Client: What surface does the binder cover? My target is a polyketide cyclase from a Novosphingobium bacterium: MGESNVQLSSFLRFAAPLAMLGCALGGAPAAGSAPAAVAQRDGSVRVAMRDFVTRVYTDRNPVVAYDRYAAKSLLDPTTGRSTERATAAAMVERFVHMPGSVFDVKNLLVDGDLAVVHYYGAFDPKKPGADVAEFFRWKNGRIVEHWAILQVRQDTKSAVP

The starting design is a 63-residue minibinder: MEELDRELYEILKDKEVQDRVDELFEKAYKIYHETGDPKALKMMFALYGIMFEIEVLKEQFEK

This is the structural model for those sequences.
């Protein structure tokens, strides 16, 4: 059968492929300041990030979330590669609709234009899951960069408080 | 990095390779769902990463 020629060390270097799915914007948003100023006046990066997370993980509708909040192209700064918004959304769509999936948002941290969402996710609430920290850089009201770090848990306990 | 990406694309563009990755992902998912084995979950993430890389490379080299 066909075998991938991808090395294990490459997988470890890209052990955050979930991050590339979550949102990476490779193109800089247009330099127009009016839409960005509106987004900043109506809410902070935290407010926009919270709505994005709700749409993706609570509503399980990443296509709508990416259309609203992602620039057309997503950059993963850890690889230097970009992904079109529609491709990223489709991959996340596949992810959030896995049967048995649960997502428990734990922390949302914001420092200027950089947001980090920490959630515990599993594909069976009674089985081990992973802690995921997803990084999103915002510019002019849209996500322009995304990457993630994850750690699979070794026990069967849920992280749900 | 584009030379390495091109080499990866030439390998991963094979439809049989892509179909095998999808098959292995589904198998890993079933094992995880049946057993809760964290190694199966790690395998799911690794295979999902390959599926994502395939889509990224297609964007880069099929346009």
């Amino acid at each position: 059968m066909g075998e991938s020629n991808v090395q294990l060390s490459s997988f470890l270097r890209f052990a955050a492929p979930l991050a590339m799915l979550g949102c990476a914007l490779g193109g800089a948003p247009a330099a127009g300041s009016a839409p960005a100023a509106v987004a900043q006046r109506d809410g902070s990066v935290r407010v926009a990030m919270r709505d994005f997370v709700t749409r993706v993980y609570t509503d399980r509708n990443p296509v709508v979330a990416y259309d609203r909040y992602a620039a057309k192209s997503l950059l993963d700064p850890t690889t230097g590669r970009s992904t079109e918004r529609a491709t990223a959304a489709a991959m996340v769509e596949r992810f959030v609709h896995m049967p048995g999936s649960v997502f428990d948002v734990k922390n949302l941290l914001v420092d200027g234009d950089l947001a980090v969402v920490h959630y515990y996710g599993a594909f069976d609430p009674k089985k081990p899951g992973a802690d995921v920290a997803e990084f999103f850089r915002w510019k002019n009201g849209r996500i322009v960069e995304h990457w993630a770090i994850l750690q699979v848990r070794q026990d069967t306990k849920s992280a749900v408080p | 990095m584009e030379e390495l990406d091109r080499e990866l694309y030439e390998i991963l563009k094979d439809k049989e390779v892509q179909d095998r990755v999808d098959e292995l992902f589904e198998k890993a998912y079933k094992i995880y769902h049946e057993t809760g084995d964290p190694k199966a979950l790690k395998m799911m993430f690794a295979l999902y990463g390959i599926m994502f890389e395939i889509e990224v490379l297609k964007e880069q080299f099929e346009k």

Consultant: It covers a largely hydrophobic patch around target M91, F95, F123 and V152, with R81 and E84 at one edge and D124 and K127 at another. The binder's second and third helices supply most contacts. All structures and outcomes here are computational estimates, and none has been measured.

Client: What happens with V17A, K42I, I50F and F52L in the binder?

Consultant: Predicted affinity is lower. In the parent, meaning the best design so far, K42 rests against target V152 and F52 against M20, L21 and M91, while V17 and I50 contribute little contact. The mutant has no reliable placement, so the cause is unresolved.

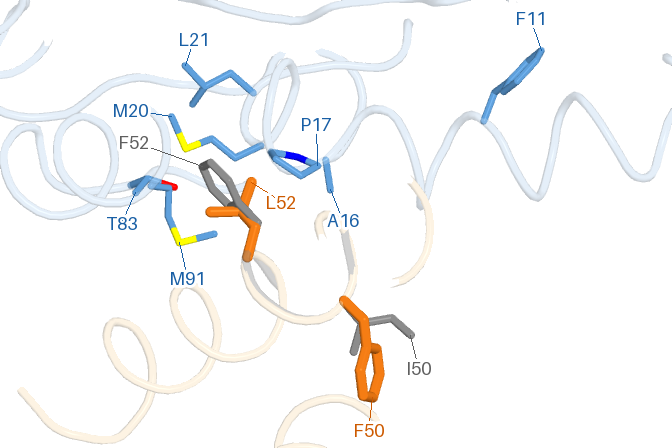
Binder F52L and I50F near target F11, M20, L21 and M91, with old side chains gray, new ones orange and target residues blue. These views use one predicted model apiece and draw its polar contacts as dashes; the text goes by what most predictions agree on, which may be fewer bonds.

Client: And G36Y alone?

Consultant: It scores far below the parent. G36 lies in a binder loop, grazing target K127 and P128. The mutant's position is uncertain, but tyrosine may crowd the turn or disfavor a backbone shape that glycine permits.

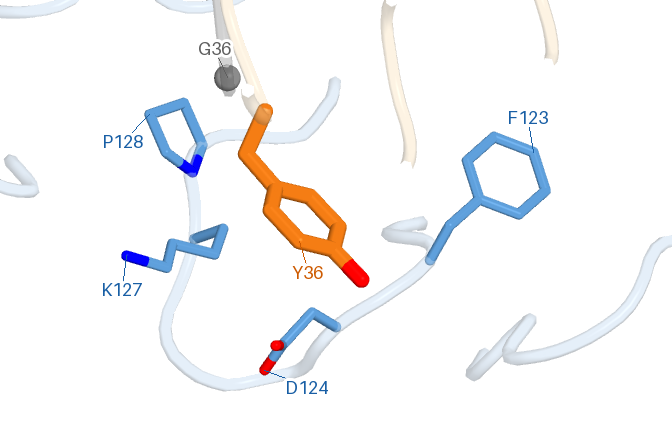
G36Y near target K127 and P128.

Client: What about V17N, Y48L, E55Q and E59K?

Consultant: This is expected to be a weaker binder. Y48, in helix 3, lies against target M91 and F95 and hydrogen-bonds to M91's backbone; leucine only brushes them. Q55 loosens contact with M91, and position 17 stays off the interface. K59 forms a salt bridge with target E84, but E59's hydrogen bonds and binder K63's bridge disappear. No mutation is isolated.

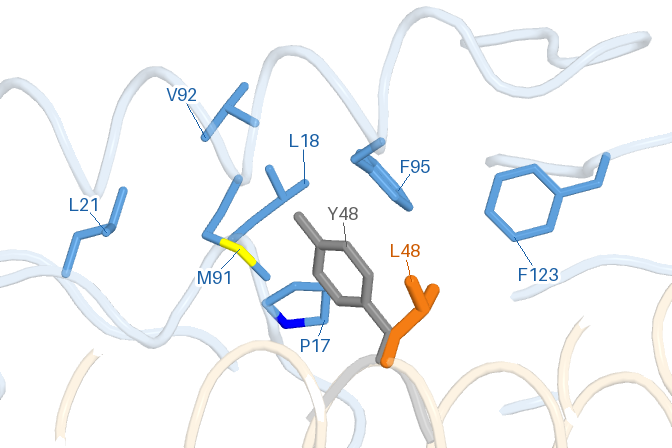
Y48L near target M91, F95 and F123.

Client: D22M with L41R?

Consultant: Predicted affinity is much lower. D22 only skims target R94, whereas L41 nestles against F123, G129 and V152. Putting a charge in that nonpolar spot is the likelier problem, though the pair is unseparated and the mutant cannot be placed confidently.

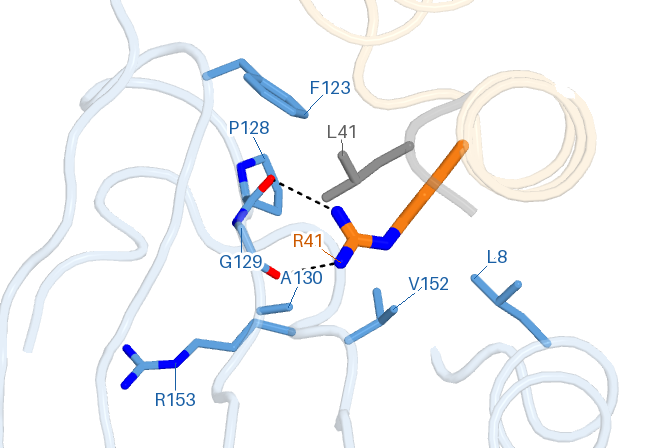
L41R near target F123, G129 and V152.

Client: How do L12A, Y29R, Y48R and Q60R fare?

Consultant: They score below the parent, with no dependable pose. L12 and Q60 have no steady target contact. Y29 covers target M98 and P99 and, like Y48, hydrogen-bonds to the target backbone. Arginine may be a poor substitute for these rings on nonpolar surfaces.

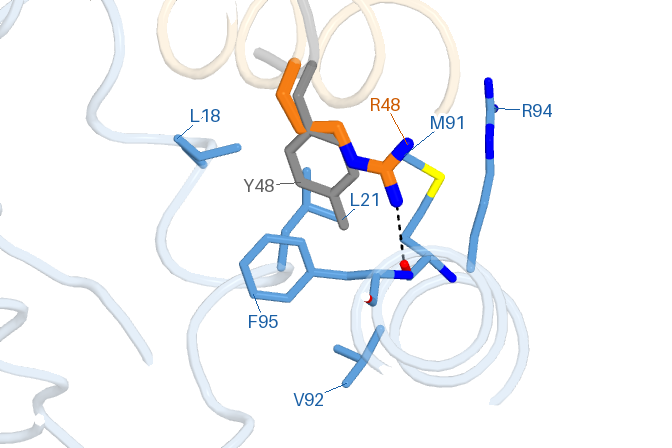
Y48R near target M91, R94 and F95.

Client: What does V56L do?

Consultant: It is predicted to be harmless, with no clear gain, so V56 stays. Leucine keeps valine's contact with target T83 and reaches M20 and R81, but binder D5 loses its salt bridge to R81. Those changes may cancel.

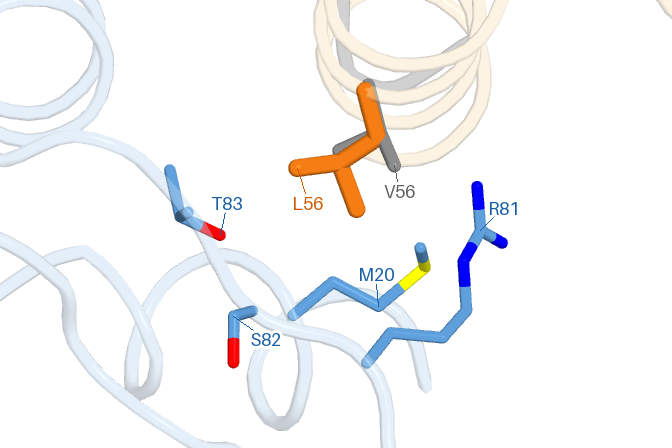
V56L near target M20, R81 and T83.

Client: And H33Y?

Consultant: That is predicted to be harmful. H33, near the end of helix 2, makes a backbone hydrogen bond with target K127. Tyrosine could in principle keep it, and without a trustworthy mutant pose, the contacts offer no explanation.

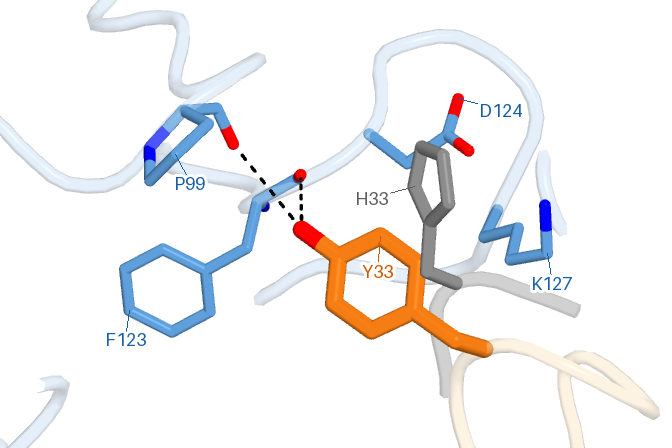
H33Y near target D124 and K127.

Client: What about F52W?

Consultant: Predicted affinity is higher, and this becomes the parent. Phenylalanine lies against target M20, L21 and M91; tryptophan keeps M91 and turns toward A88 and V92. Its larger ring probably fills this hydrophobic space better.

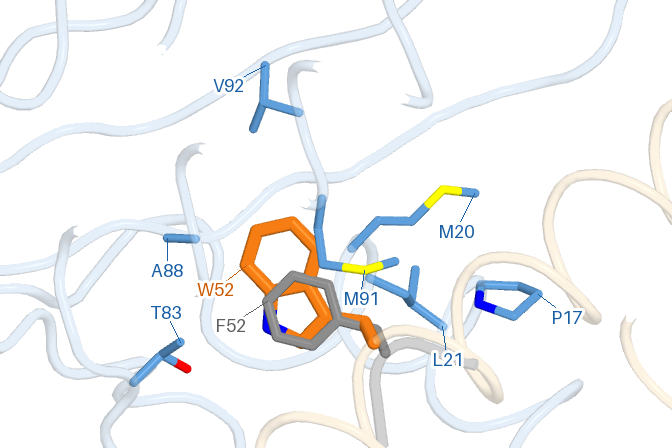
F52W near target M20, L21, A88, M91 and V92.

Client: H33S with E53Y?

Consultant: It is expected to be a weaker binder. In the current parent, H33 hydrogen-bonds to target D124 as well as K127; serine hardly reaches either. Y53 replaces a salt bridge to target R81 with packing and a hydrogen bond. The binder shifts and its V56 leaves T83. Either mutation could be responsible.

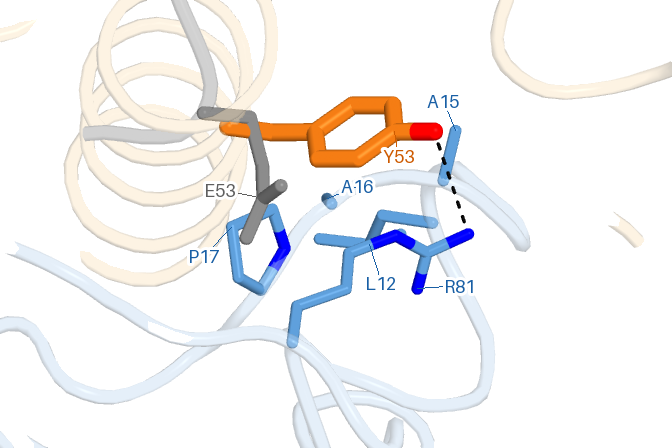
E53Y near target R81.

Client: How about I11L and Y48L?

Consultant: The pair scores below the parent. Position 11 has no steady target contact either way. L48 again lacks the bond to target M91 and only grazes F95, while binder F45 loses F95 and W52 loses V92. Both Y48L mutants suggest that tyrosine supports neighboring packing, though neither isolates it.

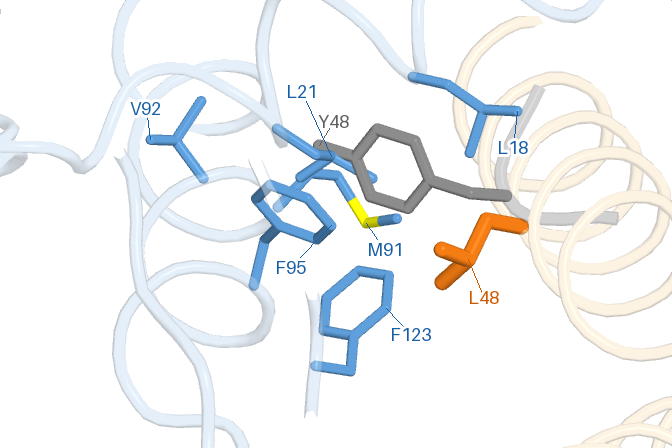
Y48L near target M91, V92 and F95.

Client: And H33E?

Consultant: Predicted affinity is lower. The backbone bond to target K127 survives, but the bond to D124 goes and the binder shifts. Glutamate is probably a poor partner for that acidic residue.

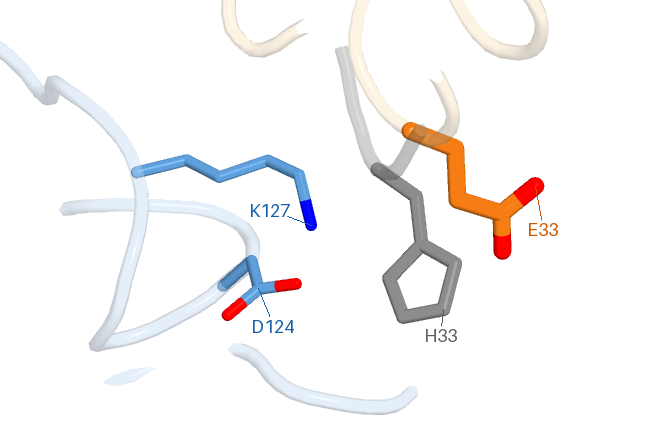
H33E near target D124 and K127.

Client: What about E34M, E53L, V56I and Q60R?

Consultant: This is expected to be a stronger binder, and all four carry forward. L53 trades the salt bridge with target R81 for nonpolar contact, and I56 keeps R81 but leaves T83. M34 still only brushes K127, and R60 has no steady partner. Elsewhere, binder Y32 gains a bond to D124's backbone and W52 reaches M20, while K63 loses E84. The credit belongs to the group.

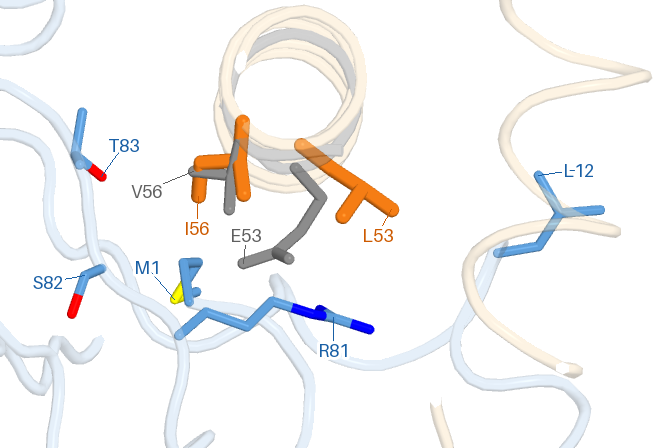
V56I and E53L near target R81, S82 and T83.

Client: K42Y, F45M, A46S and L53Y?

Consultant: Together they are predicted to be harmful. Y42 and Y53 retain contact with target V152 and R81, respectively, and S46 just skims P17. F45 sits deep among hydrophobic target residues; methionine keeps L18, F95, F123 and L150 but loses M20, A130 and V152. That thinner packing is a plausible cause, although binder Y32 and I56 also lose contacts.

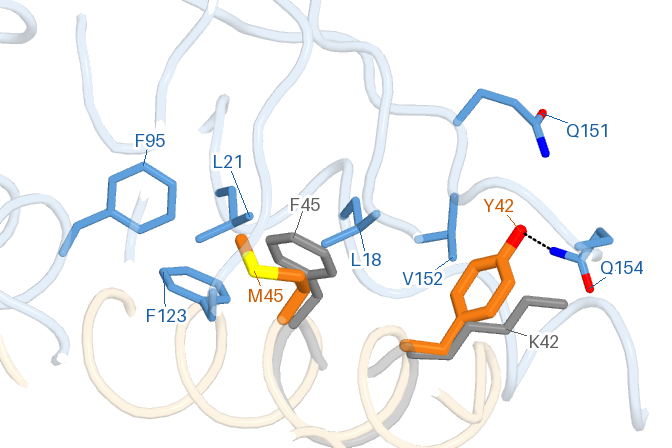
F45M and K42Y near target F95, F123 and V152.

Client: What do A46K and E59A do?

Consultant: They score above the parent and are both kept. K46 makes only glancing contact with target F14. E59 hydrogen-bonds to target T87 and E84's backbone, but sits close to E84's negative charge. Alanine gives up both the bonds and the repulsion, and binder W52 gains contact with T83. Charge relief may explain the result, though E59A is not isolated.

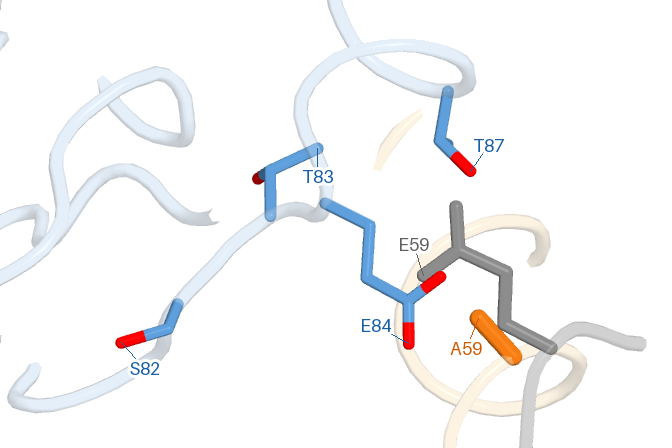
E59A near target T83, E84 and T87.

Client: Y32L with W52Y?

Consultant: Predicted affinity is far lower. Y32 lies along the target loop and hydrogen-bonds to the backbones of F123, D124 and P128; leucine makes none of those bonds. Y52 keeps tryptophan's bond to target T83 and contact with M91, but loses A19, A88 and V92. The binder shifts, and both losses may matter.

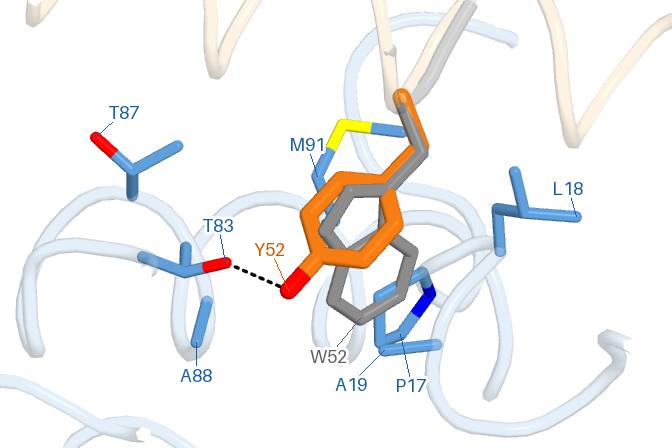
W52Y near target A19, T83, A88 and M91, with the parent laid onto the new pose.

Client: And W52N alone?

Consultant: It is expected to be a much weaker binder. Asparagine touches target M91 and bonds to A16's backbone, but abandons the rest of tryptophan's pocket. As the pose shifts, binder D22 loses its salt bridge to R94, Y29 loses F123 and F45 loses F95. The large ring appears to steady the whole interface.

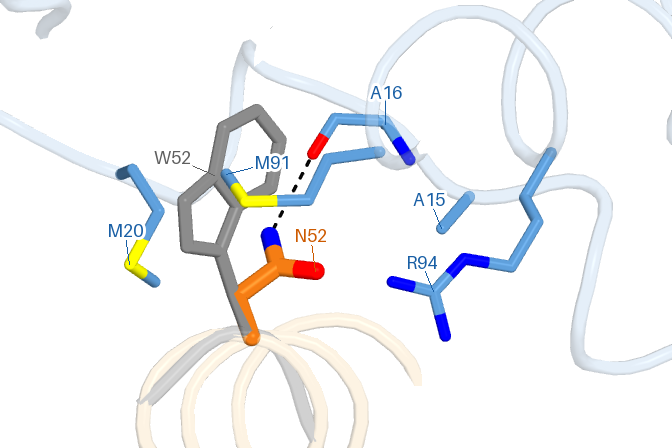
W52N near target A16 and M91, with the parent laid onto the new pose.

Client: What about W52F, L53E, A59E and R60Q?

Consultant: This mutant scores far below the parent. All four restore starting residues. F52 reaches only target T83 and M91, and the pose moves. E53 regains its bridge to R81, E59 regains its hydrogen bonds and its clash of charge with E84, and Q60 stays unengaged. The restored polar bonds apparently cannot offset the other changes.

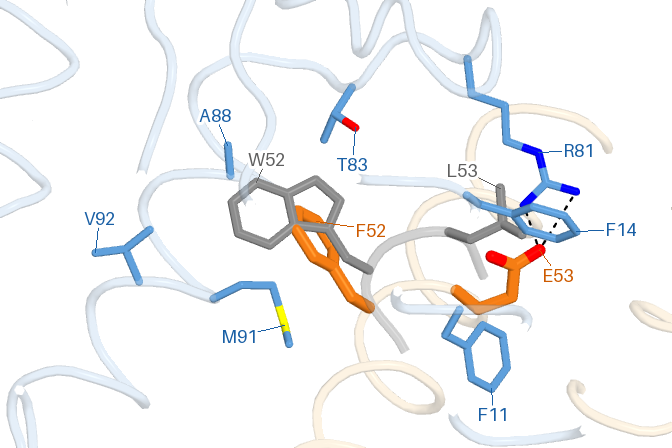
W52F and L53E near target R81, T83, A88, M91 and V92.

Client: Y29G, Y32W, P38Y and F45V?

Consultant: They are predicted to be very harmful. In the parent, Y29 covers target M98 and F123, Y32 bonds to the loop, P38 meets Q154 and F45 fills the hydrophobic center. Glycine and valine remove bulk, and tryptophan lacks tyrosine's hydroxyl. Any of the four could contribute, since the mutant has no reliable placement.

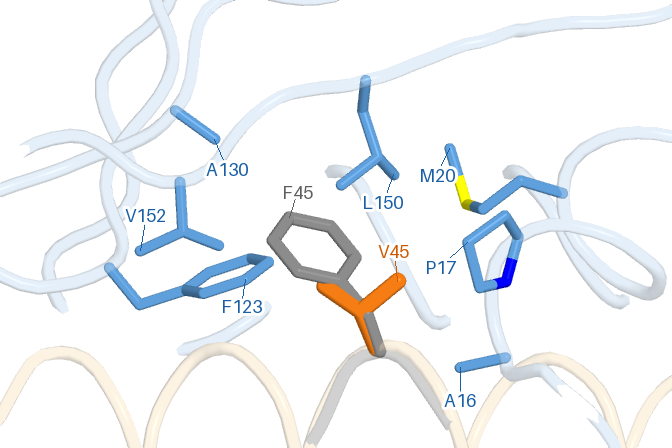
F45V near target F123, A130, L150 and V152, with the mutant laid onto the parent's pose.

Client: And H33D?

Consultant: Predicted affinity drops sharply. The backbone bond to target K127 remains, but a negative charge now sits beside D124, where histidine makes a hydrogen bond. The binder shifts, and its Y29 and Y32 lose backbone bonds to P99 and F123, respectively. Repulsion probably contributes, but mutants with neutral replacements also score lower, so histidine's fit seems to matter too.

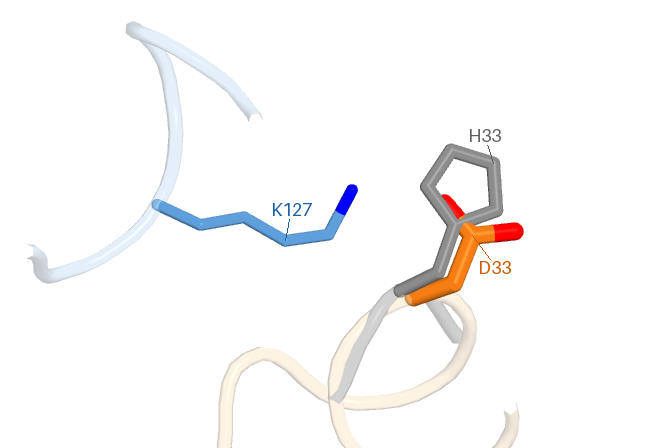
H33D near target K127, with the parent laid onto the new pose.

Client: Which design is best overall?

Consultant: The one carrying E34M, A46K, F52W, E53L, V56I, E59A and Q60R. It has a confidently modelled interface and scores far above the start. Its sequence is: MEELDRELYEILKDKEVQDRVDELFEKAYKIYHMTGDPKALKMMFKLYGIMWLIEILKARFEK

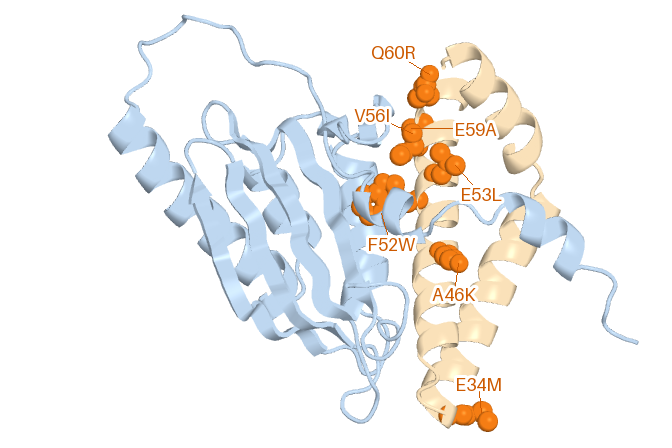
The final complex, with the target pale blue, the binder pale orange and side chains that differ from the start as orange spheres.

Client: So what does this target want from a binder?

Consultant: The predictions favor large aromatic side chains along its hydrophobic patch. The clearest case is tryptophan at binder position 52, against target A88, M91 and V92. They also favor histidine at 33, beside target D124, and glycine at 36 in the adjoining binder loop.

Evidence from combined mutations supports keeping binder F45 and L41 against target F123 and V152, and tyrosines at 29, 32 and 48, which combine packing with hydrogen bonds to the target backbone. Near target R81 and E84, the best-scoring combination has aliphatic residues at 53 and 56 and alanine at 59, though their separate contributions are unknown.

The predictions argue against shrinking the aromatic anchors, adding bulk at 36 or placing an acid at 33, and more tentatively against charge in the hydrophobic center or an acid facing target E84.